# A nanobody against 5-formyltetrahydrofolate cyclo-ligase

Our target was 5-formyltetrahydrofolate cyclo-ligase from Corynebacterium renale.

Target sequence: MDKSTLRSELRQLRATPRPLADATLSSHCANFIAELGMERPRVAAYVPLDGEPGGQALLPALRATGAELYLPVALPGDTLKWALDTGYLKPGYQGISEPDSQRLPSSLLETCDLVLVPSLGVGAQGHRLGQGGGFYDRTWAAIPTPPRAVAVVYSNEYPVDFNAEPHDMQVSGVITDEGVTLLEP

Starting nanobody, numbered sequentially along the chain: EVQLQASGGGLVQAGGSLRLSCAASGRTSDIYNMAWFRQAPGKEREFVTAIIVRLNWPSYTDSVKGRFTISRDNAKNTVYLEMNSLKPEDTAVYYCATILGPEGKDSRNPEDIDYWGQGTQVTVSS

Modelled complex:
Amino acid sequence: MDKSTLRSELRQLRATPRPLADATLSSHCANFIAELGMERPRVAAYVPLDGEPGGQALLPALRATGAELYLPVALPGDTLKWALDTGYLKPGYQGISEPDSQRLPSSLLETCDLVLVPSLGVGAQGHRLGQGGGFYDRTWAAIPTPPRAVAVVYSNEYPVDFNAEPHDMQVSGVITDEGVTLLEP
Amino acid sequence: EVQLQASGGGLVQAGGSLRLSCAASGRTSDIYNMAWFRQAPGKEREFVTAIIVRLNWPSYTDSVKGRFTISRDNAKNTVYLEMNSLKPEDTAVYYCATILGPEGKDSRNPEDIDYWGQGTQVTVSS
């Protein structure tokens, strides 16, 4: 399926709030972090926009794990930068809230033990369907040793069928409200 | 009551590759992770890499990212460490290690390891 058409369909389905699914998948994300077996793992995550998986439940669940959380800083036309989560967020580019802390380079991701990425969908082979802004694809392409990433989607968004392109990043796992699926590299 | 058998060490030129393996036996159903540590002469034993068994999820110390790959054979309770682009500073005795159950433990801390294997020597010549 054409990516633009699939994005439109998936966004429409997300127009209906899913607070129980948000709480459940947020719990799965927190449990994944706890299972890393580290006292204070370095975790890159995201700030959910309206309709994104996890909603208002995600960040509180992640913070409760004790992880050192890094959240994205989006700048127009650039790779993602990162900032340490201190519990306080400020408005950012295109309504993407970001931490009120020092901005760090994209290469911070090389030091992370886990990266949770927002996605509209994931293909059976792990190709990530994003919102179309290209931030994550550009960021991964720019990092010499990119970390393994886990996509966070609702259960109806994995697997989805679309024409993946060479620049679409592949994830190593998928978390939905039904649980965790790990993918072979 | 878990026994770990590491093998595959040896002498290699800088830039070369080695593959280590670690086979677990005994009460393996409780294994939480399988890890590699290393100890260079005169230094403390340090974390290299681990794989969380249930998640099949690897972690790496920064100095080996992009050069070393840990993998696990799902059926065999065996992990492998592919070491590429070896440097003289990688010279060490490499130890396989495991934790049974993660409560209150950090996989990167040698003091939290439940079982150690015998080491295997890796020597990287310039």
């Amino acid at each position: 399926m054409d990516k633009s058409t699939l994005r439109s369909e998936l966004r429409q389905l997300r127009a209906t709030p899913r607070p129980l699914a948000d709480a459940t998948l947020s719990s799965h994300c927190a449990n994944f972090i706890a299972e890393l077996g580290m006292e204070r793992p370095r975790v890159a995550a995201y700030v959910p926009l309206d309709g994104e998986p996890g909603g208002q439940a995600l960040l509180p669940a992640l913070r409760a794990t004790g992880a050192e959380l890094y959240l994205p800083v989006a700048l127009p036309g650039d790779t993602l930068k990162w900032a340490l989560d201190t519990g306080y967020l400020k408005p950012g580019y295109q309504g993407i809230s970001e931490p009120d802390s020092q901005r760090l380079p994209s290469s911070l991701l090389e030091t992370c033990d886990l990266v949770l990425v927002p996605s509209l969908g994931v293909g059976a082979q792990g190709h990530r369907l994003g919102q179309g802004g290209g931030f994550y694809d550009r960021t991964w392409a720019a990092i010499p040793t990119p970390p393994r990433a886990v996509a966070v989607v609702y259960s109806n968004e994995y697997p989805v069928d679309f024409n993946a392109e060479p620049h679409d990043m592949q994830v190593s796992g998928v978390i939905t409200d039904e649980g965790v699926t790990l993918l072979e590299p | 009551e878990v026994q770990l058998q590491a093998s595959g060490g040896g002498l290699v030129q800088a830039g070369g590759s080695l593959r280590l393996s670690c086979a677990a036996s005994g009460r393996t159903s409780d294994i939480y992770n399988m890890a590699w540590f290393r100890q260079a002469p005169g230094k403390e034993r340090e974390f290299v890499t681990a794989i969380i068994v249930r998640l099949n999820w690897p972690s790496y110390t920064d100095s080996v990212k992009g050069r070393f790959t840990i993998s696990r054979d799902n059926a065999k309770n065996t992990v492998y460490l592919e070491m590429n682009s070896l440097k003289p500073e990688d010279t060490a005795v490499y130890y396989c290690a495991t934790i049974l159950g993660p409560e209150g433990k950090d996989s990167r801390n040698p003091e939290d390891i439940d079982y150690w294997g015998q080491g295997t020597q890796v020597t990287v010549s310039s």

All the structures and binding effects here came from computation rather than measurement.

## I99A

The first mutant carried I99A, in the nanobody's CDR3. In its presence, predicted binding to the target appeared enhanced. Neither isoleucine nor alanine made lasting contact with the target, so the contacts did not explain the gain. A smaller side chain may have let the loop settle differently. This mutant became the running best.

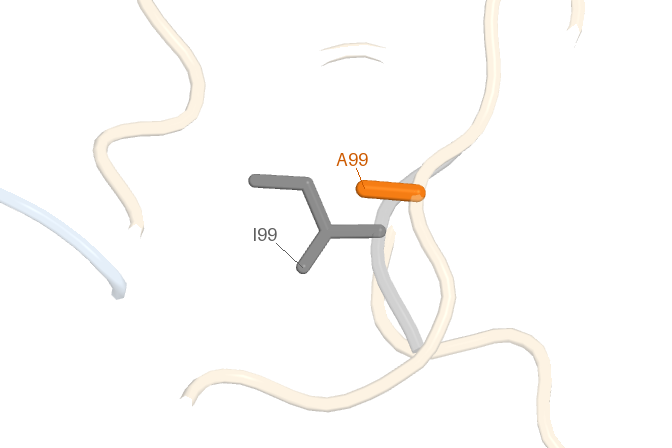
I99A, with the old side chain in gray and the new in orange; target residues, blue in close-ups, are too distant to appear here. The close-ups each come from a single predicted structure, whose polar contacts are dashed; the text follows the consensus of the predictions, so the two can differ.

## L55I

L55I, in CDR2, left predicted binding unchanged. L55 lay against the target's helical residues F32 and E35, and isoleucine kept that packing while also reaching target L182. The side chains are equally large and similarly hydrophobic, and either shape apparently served. The running best kept L55.

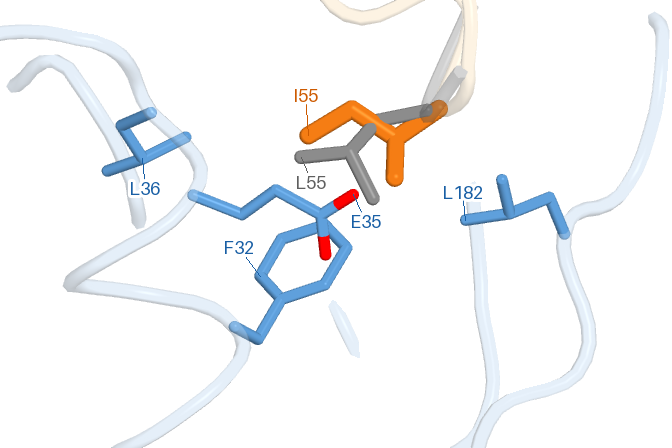
L55I beside target residues F32, E35, L36 and L182.

## W57Y

The computed effect of W57Y, also in CDR2, was severely detrimental to binding. W57 had nestled among target F32, L36, L114, R148, V150 and S172 and formed a hydrogen bond to the backbone of D113. With tyrosine, the nanobody could not be placed reliably on the target. The smaller ring probably could not both fill this largely hydrophobic pocket and reproduce the indole's hydrogen bond. W57 stayed.

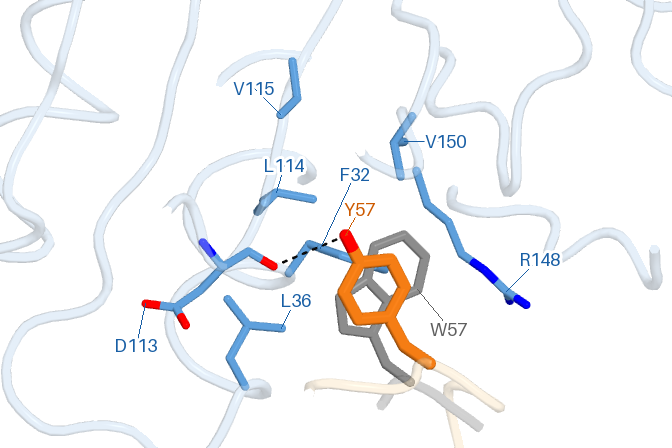
W57Y among target residues F32, L36, D113, L114, V115, R148 and V150.

## Y32H

For Y32H, in CDR1, the model expected binding to hold. Y32 rested on target G37 and hydrogen-bonded to the backbone at E35 and G37, where a helix gives way to a loop. Histidine kept only the bond to E35, and the nanobody's framework residue K65 also lost its bond to the backbone of target T111. An aromatic ring that still reached E35 seemed sufficient, but it offered no advantage, and Y32 remained.

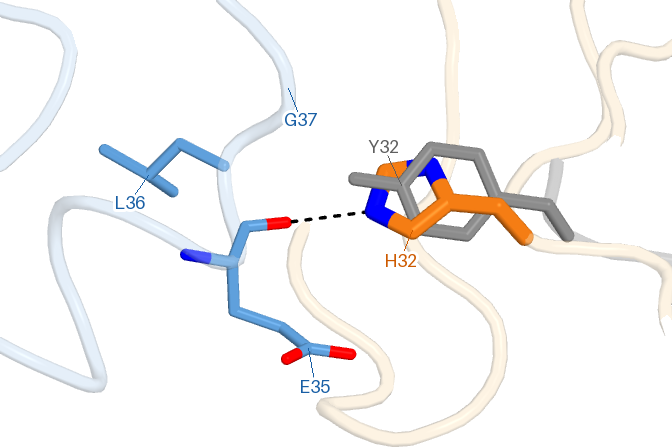
Y32H next to target residues E35, L36 and G37.

## R108K

The modeled complex suggested that R108K, in CDR3, loosened binding relative to the running best. R108 had leaned on target M38 and hydrogen-bonded to the backbone of E39. Lysine preserved the packing but not the bond, and a new contact between nanobody L55 and target L182 did not compensate. Since both side chains are positive, arginine's reach and broader hydrogen-bonding group may have made the difference. R108 was retained.

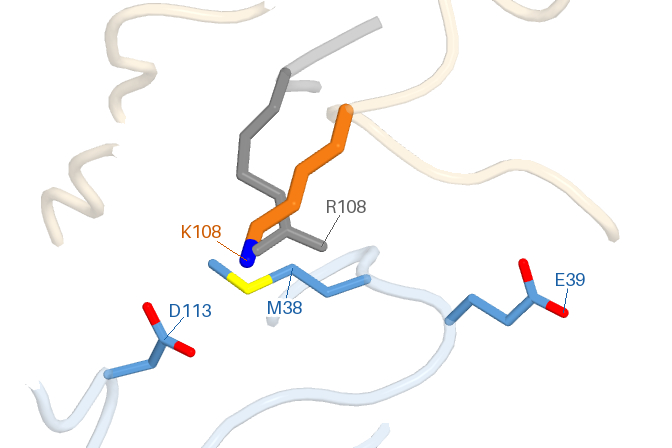
R108K with target residues M38, E39 and D113.

## N56S

Following N56S, in CDR2, the complex was predicted to be less stable. N56 had hydrogen-bonded to target E184 and, through its own backbone, to target R148. Serine only grazed R148, and was presumably too short to reach E184. Nanobody L55 again picked up target L182 without offsetting the loss, so the running best kept N56.

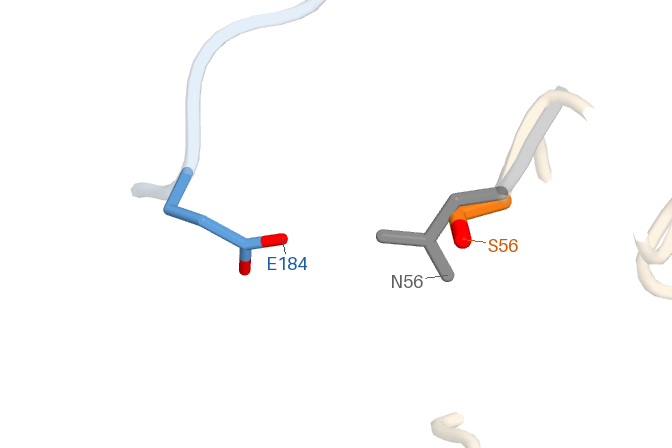
N56S near target residue E184.

## Y32Q

In the presence of Y32Q, back in CDR1, modeled binding appeared diminished. Tyrosine's packing on target G37 and its hydrogen bonds to the E35 and G37 backbone disappeared, and glutamine found no persistent contact in their place. Recall that histidine had been tolerated. Glutamine can also donate hydrogen bonds, so the comparison suggested that a rigid ring helped hold the donor in position. Y32 stayed.

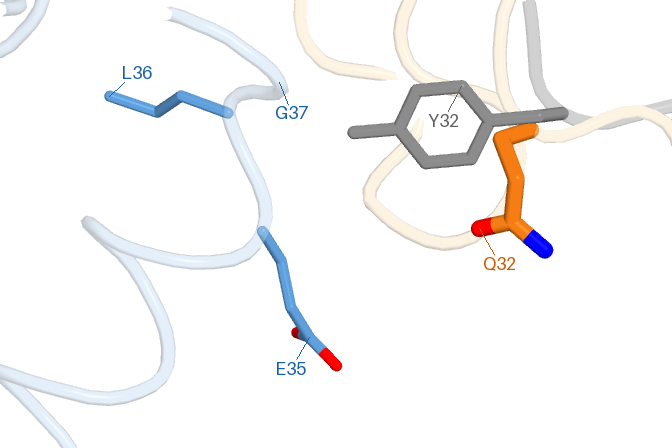
Y32Q alongside target residues E35, L36 and G37.

## I52G

I52G, in CDR2, weakened predicted binding. I52 had made a hydrophobic contact with target L36, which glycine, having no side chain, could not maintain. Elsewhere, nanobody Y32 lost its bond to the backbone of target G37, while nanobody R108 gained a salt bridge with target D113. The missing packing, perhaps together with a more flexible loop, seemed to outweigh that new charge pair. The substitution was dropped.

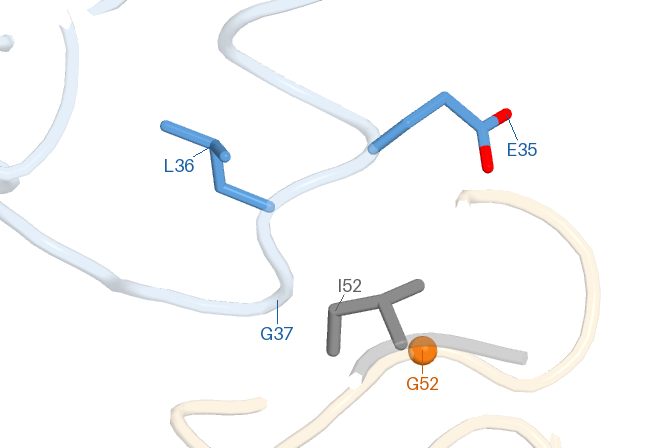
I52G with target residues E35, L36 and G37.

## S59H

The predicted effect of S59H, in CDR2, on binding was neutral. S59 only brushed target M38, whereas histidine packed against it. Meanwhile, nanobody K65 lost its hydrogen bond to the backbone of target T111. These changes may have canceled out, or the polar ring may simply have gained little from touching methionine. The running best was unchanged.

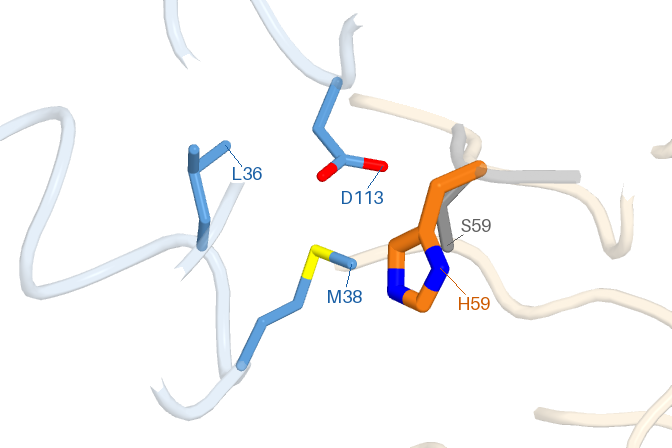
S59H beside target residues L36, M38 and D113.

## S107I

For S107I, in CDR3, the model expected binding to rise. S107 had held target G37 through a backbone-to-backbone hydrogen bond, and its hydroxyl also bonded to the G37 backbone. Isoleucine gave up the hydroxyl's bond, kept the main-chain pairing and added packing against target G37 and M38.

Why might that trade pay? A hydroxyl can bond to water just as readily as to the target, whereas a nonpolar side chain benefits from being buried. S107I joined I99A in the running best.

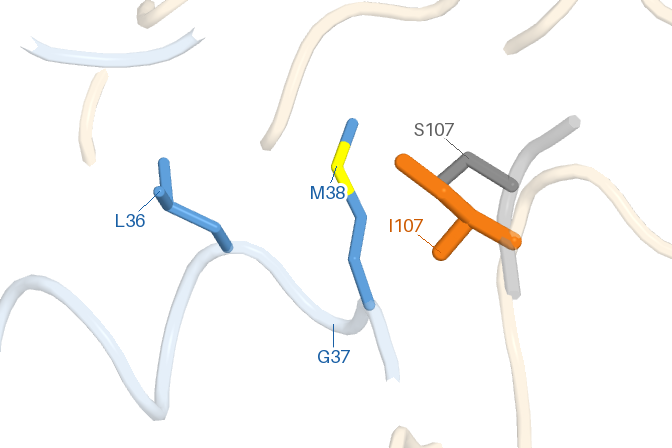
S107I next to target residues L36, G37 and M38.

## I52V

The modeled complex suggested that I52V did not change binding compared with the new running best. Valine, a carbon shorter than isoleucine but similarly branched, preserved this CDR2 contact with target L36. Set beside the glycine mutant, that pointed to a need for a modest hydrophobic side chain. Nanobody R108 also gained a hydrogen bond to the backbone of target E39, a contact that came and went between models. I52 was kept.

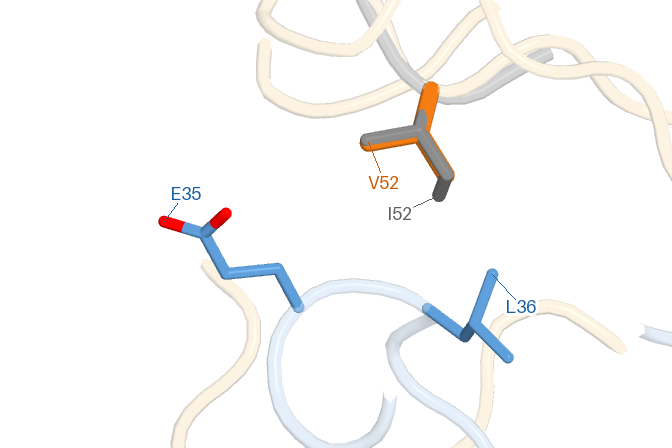
I52V near target residues E35 and L36.

## V53L

Following V53L, the complex was computed to be about equally stable. Although this position lay in CDR2, between residues that touched the target, neither valine nor leucine engaged it consistently. The extra carbon apparently had nothing to add or disturb, and V53 remained.

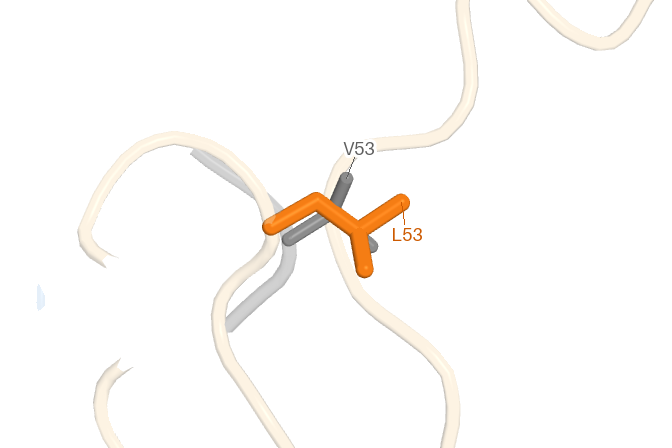
V53L, with no target residue near enough to be drawn.

## I52W

In the presence of I52W, predicted binding appeared greatly diminished. Where isoleucine had fitted against target L36, tryptophan left the model without a trustworthy arrangement of the complex. Crowding was the likely cause. This CDR2 position seemed to have a size window, with glycine below it, valine and isoleucine inside it and tryptophan well above it. I52 stayed.

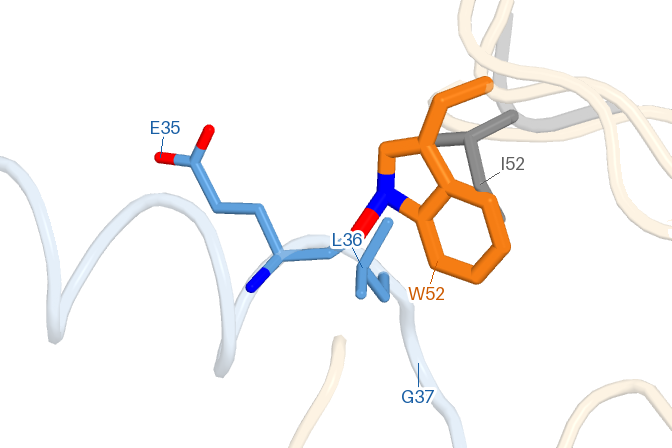
I52W beside target residues E35, L36 and G37.

## I107W

I107W, in CDR3, sharply weakened predicted binding. Tryptophan lay against target L36 and G37 and hydrogen-bonded to the G37 backbone, but isoleucine's main-chain pairing with G37 and its packing on M38 were gone. Serine and isoleucine had both supported that pairing, so the bulky ring may have pushed the loop out of register. The running best kept I107.

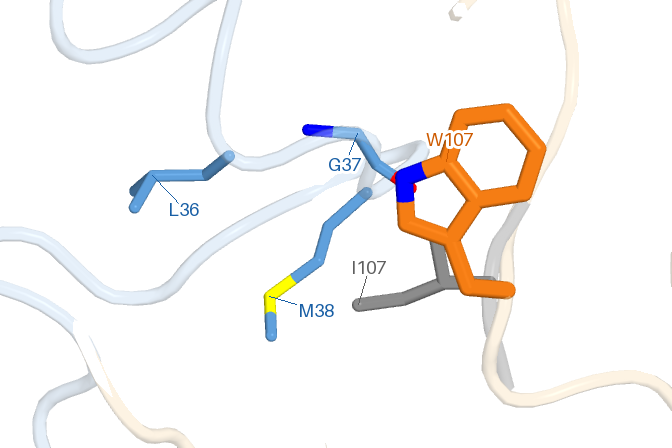
I107W with target residues L36, G37 and M38.

## S59I

The computed effect of S59I, in CDR2, on binding was favorable. Serine had made only glancing contact with target M38 and D113, and isoleucine packed against both. Histidine, tried before S107I was in place, had reached M38 without benefit. Isoleucine's nonpolar, branched shape may have suited the methionine better, or the added contact with D113 may have helped. The substitution was carried forward.

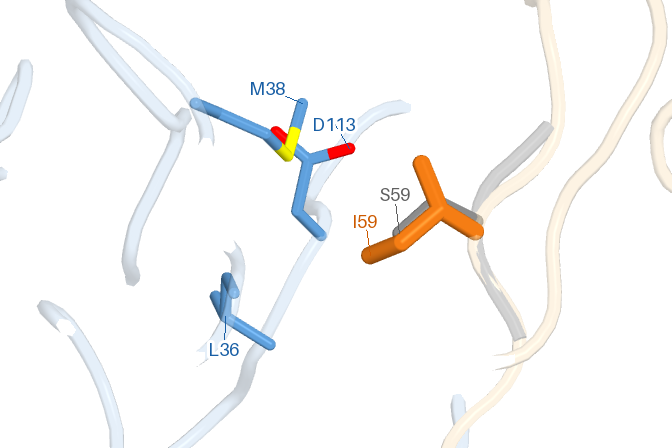
S59I among target residues L36, M38 and D113.

## I99A/S59I/S107I

The best design overall carried I99A/S59I/S107I. It was predicted to bind far better than the starting nanobody, and its interface was modeled with confidence.

Final sequence: EVQLQASGGGLVQAGGSLRLSCAASGRTSDIYNMAWFRQAPGKEREFVTAIIVRLNWPIYTDSVKGRFTISRDNAKNTVYLEMNSLKPEDTAVYYCATALGPEGKDIRNPEDIDYWGQGTQVTVSS

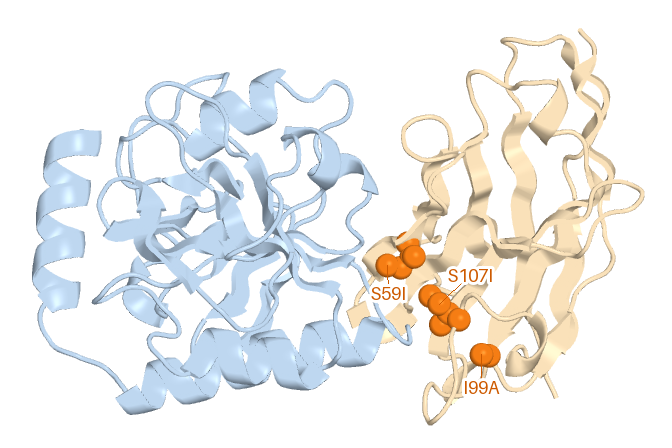
The whole final complex, with the target in pale blue, the nanobody in pale orange and the I99A/S59I/S107I side chains as orange spheres.

So what did this target want from a binder? The predictions favored an interface centered on CDR2, with W57 in the pocket lined by target F32, L36, L114 and V150. Around it they favored medium-sized aliphatic side chains: isoleucine or valine at 52 against target L36, leucine or isoleucine at 55 against target F32, and isoleucine at 59 and CDR3 position 107 against target M38. Away from the contacts, alanine was preferred to isoleucine at 99.

On the polar side, the predictions favored hydrogen bonds to the target backbone from E35 to E39, with tyrosine or histidine at nanobody position 32, main-chain pairing at 107 and arginine at 108. They also preferred asparagine to serine at 56. Nanobody R54, in a salt bridge with target E35, belonged to the interface too, as did P58 and D106, but none of these was varied.

The substitutions to avoid, by these predictions, were those that stripped away packing or hydrogen bonds, as Y32Q, I52G, N56S and R108K did, and above all those that replaced tryptophan with tyrosine at 57 or introduced tryptophan at 52 or 107.